# Reading the interface of a minibinder against a YCII-related protein

The starting design is a 94-residue minibinder that lays one strand alongside a strand of its target, a YCII-related domain-containing protein from Chitinophaga terrae, and rests two helices on the target's sheet. Every structure and binding outcome here is computed rather than measured.

Target sequence: MGPVDYNSLHHAMVFFERLKENDKRREAFYSCLEQRGKVCLRGNAQNNACEFILFFVSDHSELWELIEQDPGIQSGYCRLTDAYPVLLTATRQTASPSAIK

Starting design: PAFGAPAVFVIPLDDGITITVELQPPADGLANKRSEERFRRLAAALREFVAEYQEARRRGESFEEVLERLLESDDDDDQAVYALLKFLYRLAQQ

Modelled complex:
Amino acid sequence: MGPVDYNSLHHAMVFFERLKENDKRREAFYSCLEQRGKVCLRGNAQNNACEFILFFVSDHSELWELIEQDPGIQSGYCRLTDAYPVLLTATRQTASPSAIK
Amino acid sequence: PAFGAPAVFVIPLDDGITITVELQPPADGLANKRSEERFRRLAAALREFVAEYQEARRRGESFEEVLERLLESDDDDDQAVYALLKFLYRLAQQ
């Protein structure tokens, strides 16, 4: 079996500063995106007003469109602080590890 | 481009699976001093995890065991590293 090229996937790790508590609209928005495969994970840091989300999108344009639709952004409950493109791969190496470095 | 090169991490798991994470510097529209600091901290957290995992692996600990210890941290960057690597680990197990 040949290697699987996950580099065609477009992931971005995005951080938000929480200014107010999230409401149900924002939670529904992100639950929908998870179901559609556009959000891979969400997390918060306990000691900071910080939220991070890993998006899976086709390009930067889609990423920005989704962020602009975020009810928390639109209402001022949160603010985008950082966005990092991330290249994520998981590759199975076959029997010969010395094939080439 | 003044923010530095991507931070690249190669993490060998059991059974010949290798996870690679390449963290890109902030996009042009978000590049500022705060973003650069977050990028450096996140890269440092990843680097620290990889070093810890390689040591723990020599003692027989699994990737998942070492990864779960990150959940005990209150640090934003450790929590982000946990979430990212847990996602990749699950993907690699499919």
């Amino acid at each position: 079996m040949g290697p699987v090229d996950y580099n065609s996937l477009h992931h971005a790790m995005v951080f938000f500063e929480r200014l107010k508590e999230n409401d149900k609209r924002r939670e529904a928005f992100y639950s929908c995106l998870e179901q559609r495969g556009k959000v891979c994970l969400r997390g918060n840091a306990q000691n900071n007003a910080c939220e991070f989300i890993l998006f899976f999108v086709s390009d930067h344009s889609e990423l920005w469109e989704l962020i602009e639709q975020d009810p928390g952004i639109q209402s001022g409950y949160c603010r985008l602080t950082d966005a990092y493109p991330v290249l994520l791969t998981a590759t199975r190496q076959t029997a010969s590890p010395s094939a080439i470095k | 481009p003044a923010f530095g090169a991507p931070a690249v991490f190669v993490i060998p798991l059991d059974d010949g699976i290798t996870i690679t994470v390449e963290l890109q510097p902030p996009a042009d529209g978000l590049a500022n001093k705060r973003s650069e600091e977050r990028f450096r901290r996140l890269a440092a957290a990843l680097r620290e995890f990889v070093a810890e995992y390689q040591e723990a692996r020599r003692r027989g600990e699994s990737f998942e065991e070492v990864l779960e210890r990150l959940l005990e941290s209150d640090d934003d960057d450790d929590q982000a590293v946990y979430a990212l690597l847990k996602f990749l680990y699950r993907l690699a197990q499919q």

Binder strand 2 and its flanking loops form backbone hydrogen bonds along target Pro85 to Gln93. Helix 1 covers target Phe15, Asp82 and Tyr84, while helix 3 meets a hydrophobic patch including target Leu41, Phe52, Leu54 and Leu88.

Each candidate is made from, and compared with, the baseline, meaning the best design so far. Residues belong to the binder unless marked as the target's.

## Glu22 to Asp and Leu91 to Ser

What follows from a shorter acid in strand 2 and a polar residue in helix 3?

Prediction: The pair is neutral, and the baseline stays. Like glutamate, Asp22 touches target Leu87 and pairs with its backbone. Position 91 has no steady contact either way, and new contacts with target Thr89 and Ala90 bring no net benefit.

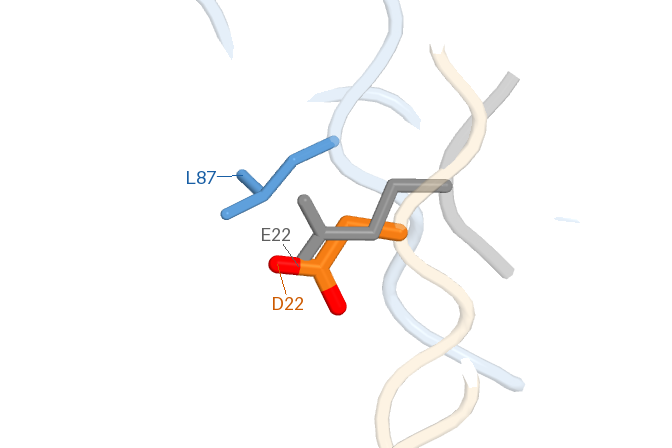
Glu22 to Asp beside target Leu87, with the old side chain gray, the new one orange and the target blue. These views use one predicted model apiece and draw its polar contacts as dashes; the text counts only contacts that most of the models share.

## Glu22 to Arg and Pro25 to Ala

How does a charge reversal in strand 2 fare alongside a loop alanine?

Prediction: The candidate ranks worse. Arg22 keeps the contacts with target Leu87, and position 25 still only grazes the target. The contacts leave the decline unexplained, though losing the acid or proline's rigidity could contribute.

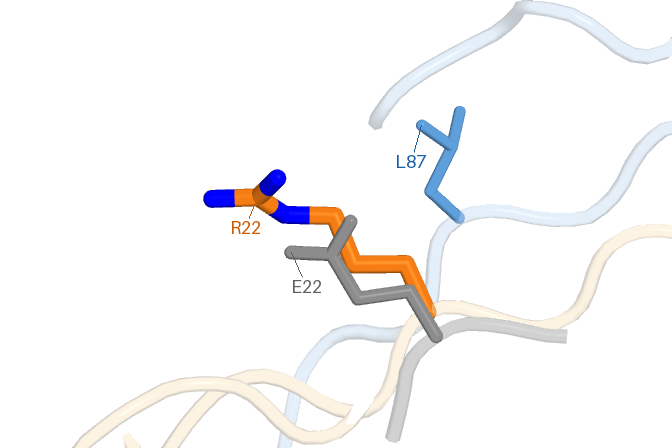
Glu22 to Arg beside target Leu87.

## Gly16 to Leu and Gln79 to Phe

What do hydrophobic side chains do before strand 2 and in helix 3?

Prediction: Predicted affinity is about the same, so neither change is kept. Leu16 retains the backbone bond to target Gln93, and Phe79 lies against target Phe52 as glutamine does. Bringing two aromatic rings together offers no evident advantage here.

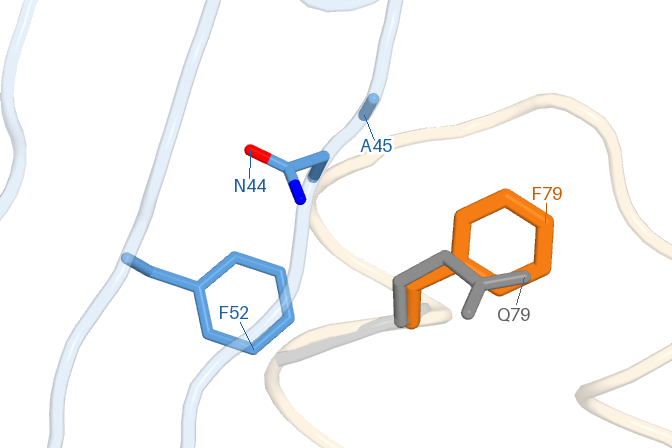
Gln79 to Phe with target Asn44, Ala45 and Phe52.

## Gly16 to Tyr and Phe39 to His

What about polar rings in that loop and in helix 1?

Prediction: The pair is predicted to be beneficial, and both changes enter the baseline. Tyr16 keeps the backbone bond to target Gln93, while His39 preserves the packing and hydrogen bond with target Tyr84. Elsewhere, Ile19 gains contact with target Ala90, Leu42 with target Tyr84, and Ala92 with target Arg92. The benefit may come from better overall seating, and neither change can be credited alone.

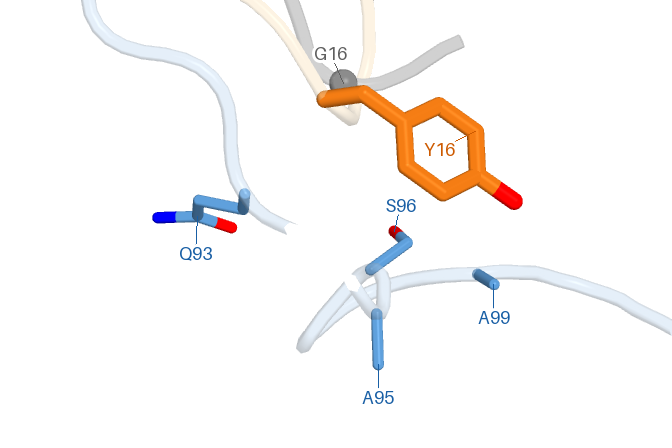
Gly16 to Tyr with target Gln93, Ala95, Ser96 and Ala99.

## Arg38 to Glu

What happens when this helix 1 charge is reversed?

Prediction: Predicted affinity falls sharply. Baseline Arg38 rests on target Phe15 and Tyr84, whereas the glutamate candidate cannot be placed reliably. Arginine also forms a salt bridge with target Asp82 in the starting design, so a shorter, negative side chain plausibly loses packing and adds repulsion.

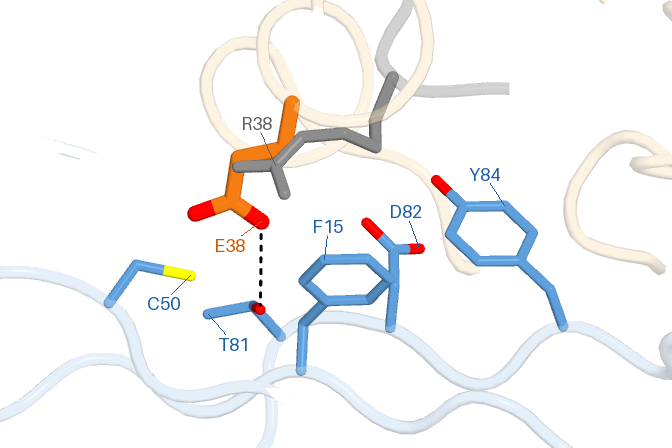
Arg38 to Glu with target Phe15, Asp82 and Tyr84.

## Asp15 to Asn and Glu22 to Gln

How does the design respond when acids in a loop and strand 2 become amides?

Prediction: It is less likely to bind, by the model. Position 15 stays peripheral and Gln22 holds on to target Leu87, but Leu42 loses target Tyr84. Negative charge may matter at either changed position.

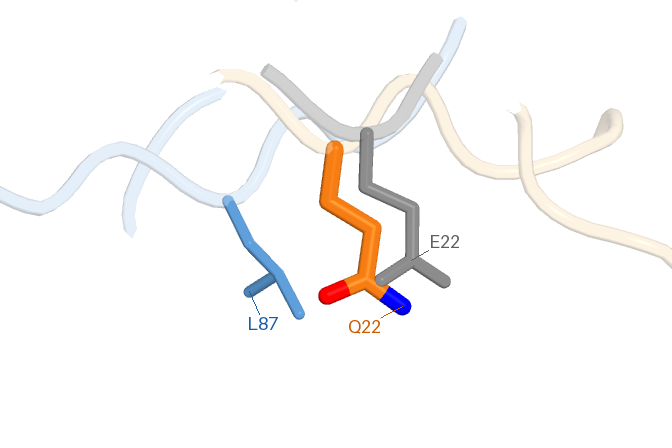
Glu22 to Gln beside target Leu87.

## Leu23 to Trp and Pro26 to Tyr

What is the effect of large aromatics in strand 2 and the following loop?

Prediction: The candidate ranks far worse. Leu23 and Pro26 both sit against target Tyr84, and replacing them leaves no dependable binding arrangement. The rings may crowd a spot already shared with helix 1, though either change could be responsible.

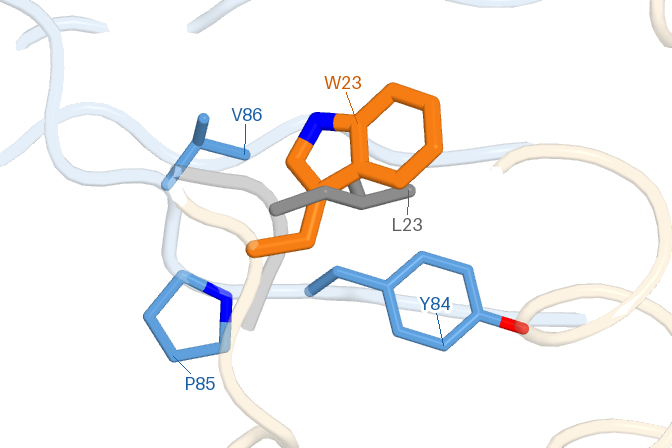
Leu23 to Trp with target Tyr84, Pro85 and Val86.

## Tyr16 to His and Arg38 to Glu

What if a loop histidine accompanies the helix 1 charge reversal?

Prediction: The pair is predicted to be strongly deleterious. The model cannot settle on a complex, leaving the old contacts with target Gln93, Phe15 and Tyr84 unconfirmed. Glu38 does this alone, so little can be learned about His16.

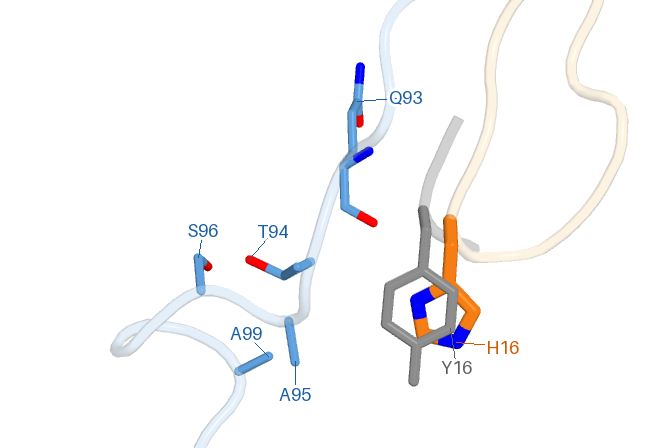
Tyr16 to His with target Gln93, Thr94, Ala95 and Ser96.

## Leu30 to Asn and Phe87 to Lys

How do polar replacements fare before helix 1 and within helix 3?

Prediction: Predicted affinity is much lower. Asn30 gives up leucine's contacts with target Trp64, Leu80 and Ala83. Lys87 still reaches target Cys40 and Leu54 but loses target Leu41 and Leu88. Both changes remove hydrophobic packing, and burying lysine's charge probably adds a cost.

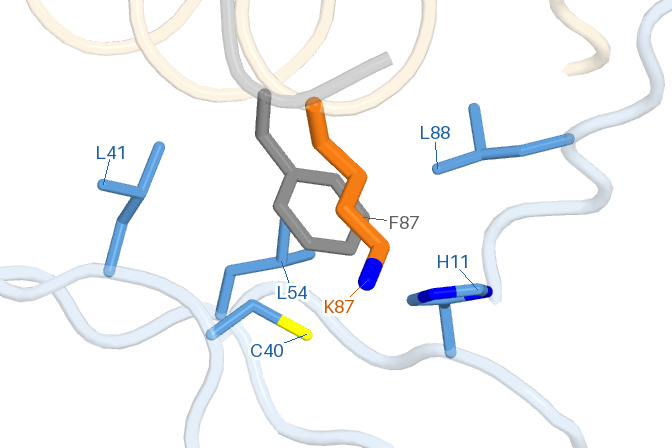
Phe87 to Lys with target Cys40, Leu41, Leu54 and Leu88.

## Asp15 to Thr and Ala27 to Ser

What comes of small hydroxyl side chains in the loops flanking strand 2?

Prediction: This candidate is far less likely to bind, by the model. Ala27 touches target Ala83 and bonds to its backbone, while Ser27 does neither steadily. Thr15 loses only a glancing contact, so loosening at position 27 is the likelier cause, though it is not isolated.

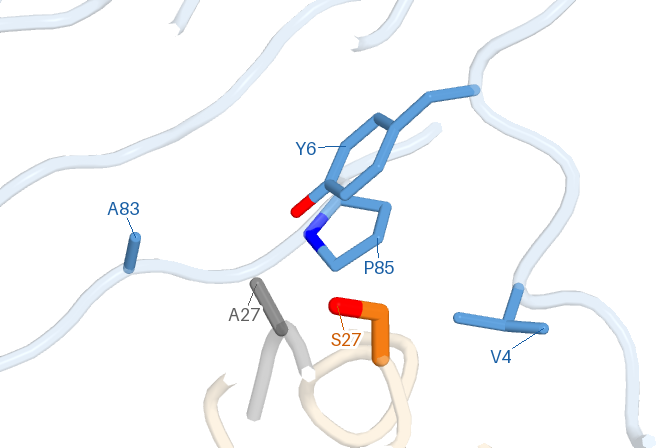
Ala27 to Ser with target Val4, Tyr6, Ala83 and Pro85.

## Glu22 to Gly and Leu42 to Phe

What if strand 2 loses a side chain while helix 1 gains a ring?

Prediction: Predicted affinity falls. Gly22 keeps the backbone bond to target Leu87 without the packing, and Phe42 touches target Tyr84 but misses target Phe15. Ser35 and His39 also lose their hydrogen bonds to target Tyr84, suggesting that helix 1 shifts.

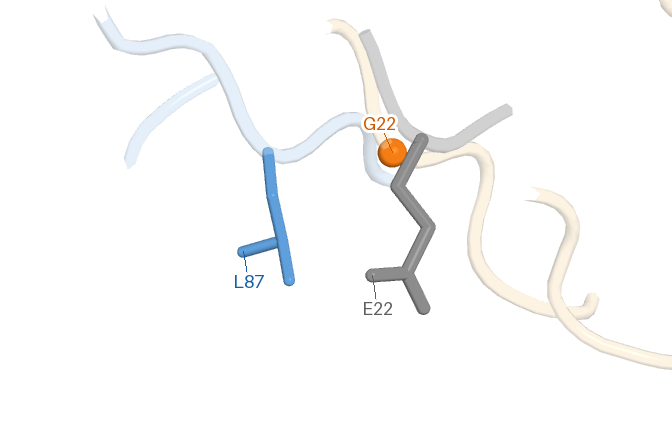
Glu22 to Gly beside target Leu87.

## Arg38 to Tyr

How does an aromatic ring compare with arginine in helix 1?

Prediction: It ranks far worse. Arginine's packing against target Phe15 and Tyr84 gives way to an uncertain placement of the binder. Together with the glutamate result, this suggests that the site favors a long, flexible, positive side chain.

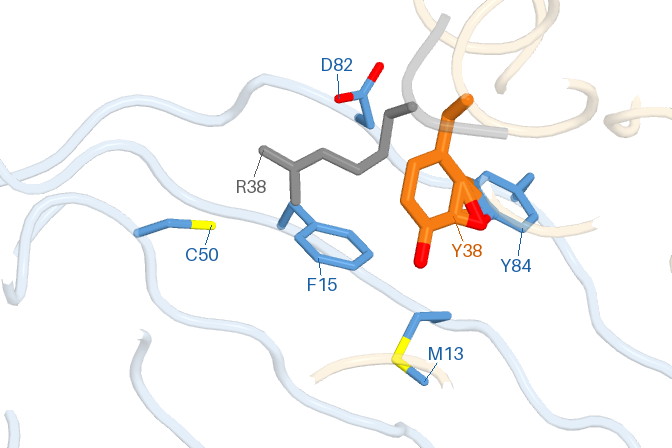
Arg38 to Tyr with target Met13, Phe15, Asp82 and Tyr84.

## Ser35 to His

What does a larger polar residue do at this helix 1 position?

Prediction: The change is predicted to be deleterious. Ser35 touches target Asp82 and hydrogen-bonds with target Tyr84, whereas His35 simply leans on that tyrosine. Serine's small size probably permits a close polar fit.

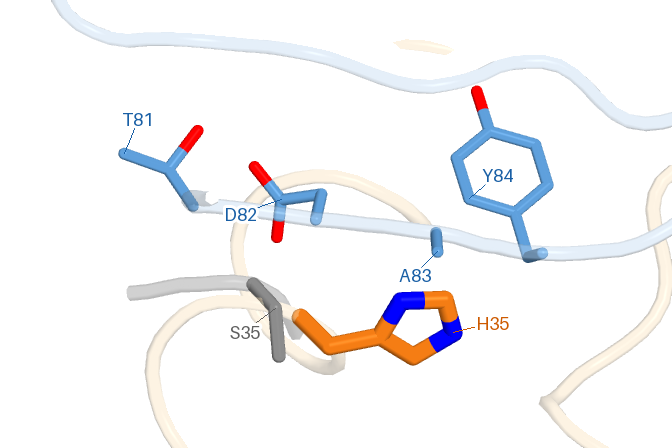
Ser35 to His with target Thr81, Asp82, Ala83 and Tyr84.

## Asp76 to Pro

How does proline fare near the start of helix 3?

Prediction: Predicted affinity is lower. Both residues touch target Ala45. Elsewhere, Leu84 gains target Met13 while Leu42 loses target Tyr84, an exchange that does not clearly explain the result.

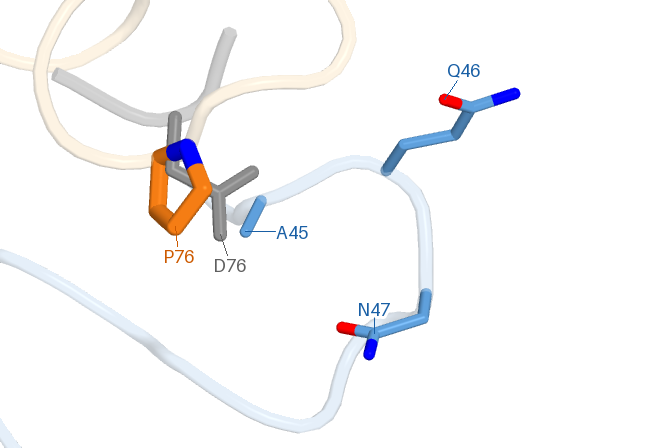
Asp76 to Pro with target Ala45, Gln46 and Asn47.

## Gln24 to Gly

What follows from removing the side chain just after strand 2?

Prediction: Predicted affinity rises sharply, and Gly24 joins the baseline. The backbone bond to target Pro85 remains while glutamine's packing there disappears, so contacts do not account for the gain. Glycine may allow a backbone shape that eases the turn out of the strand.

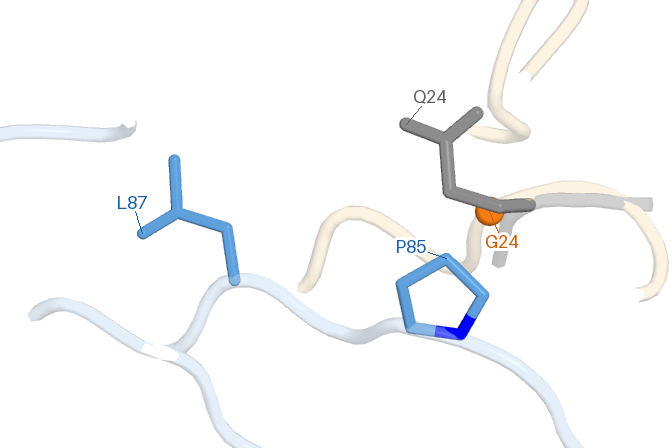
Gln24 to Gly with target Pro85 and Leu87.

## Ala27 to Leu and Asp76 to Pro

What happens when a larger hydrophobic loop residue accompanies the helix 3 proline?

Prediction: The candidate ranks better, and both changes are kept. Leu27 preserves alanine's contacts with target Ala83 and adds target Leu9 and Pro85. Pro76 keeps target Ala45 and Cys50 and adds target Gln46, whose backbone now bonds to Asp74. Since proline alone ranks worse on the earlier baseline, leucine is the likelier contributor, although proline may behave differently alongside Gly24.

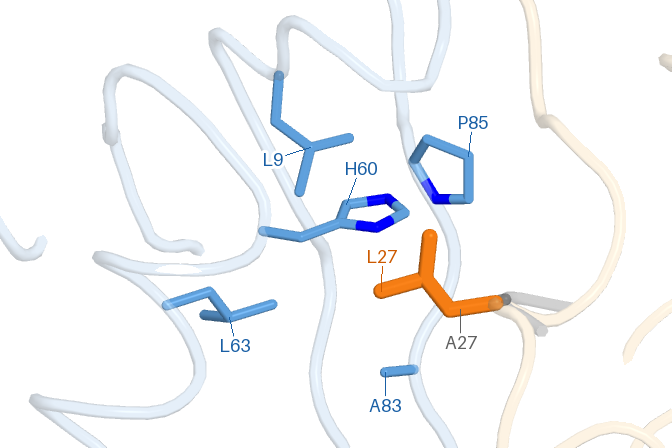
Ala27 to Leu with target Leu9, Ala83 and Pro85.

## The resulting design

The best design overall carries Gly16 to Tyr, Gln24 to Gly, Ala27 to Leu, Phe39 to His and Asp76 to Pro. It ranks far better than the start, and its interface is predicted with confidence.

Final sequence: PAFGAPAVFVIPLDDYITITVELGPPLDGLANKRSEERHRRLAAALREFVAEYQEARRRGESFEEVLERLLESDDPDDQAVYALLKFLYRLAQQ

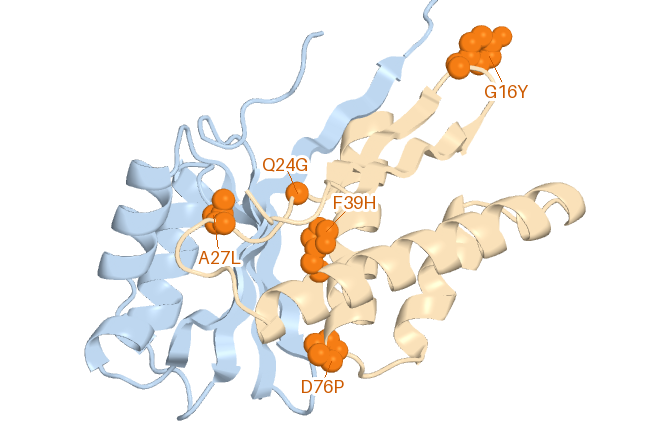
The final complex, with the target pale blue, the binder pale orange and side chains that differ from the start as orange spheres.

## What this target wants from a binder

The predictions favor backbone pairing along target Pro85 to Gln93 through binder positions 16, 18, 20, 22 and 24. Glycine at 24 is the clearest single gain. An acid at 22 appears preferable, although that evidence comes only from paired changes.

Around target Phe15, Asp82 and Tyr84, they favor arginine at 38 and a small serine at 35, accompanied by His39 and leucines at 23 and 42. Hydrophobic side chains appear to suit positions 27 and 30 near target Ala83, and position 87 against target Leu41 and Leu88.

They argue against glutamate or tyrosine at 38, histidine at 35, and proline at 76 as a lone change. With less certainty about the individual positions, they also disfavor bulky rings at 23, 26 and 42 and polar replacements at 27, 30 and 87.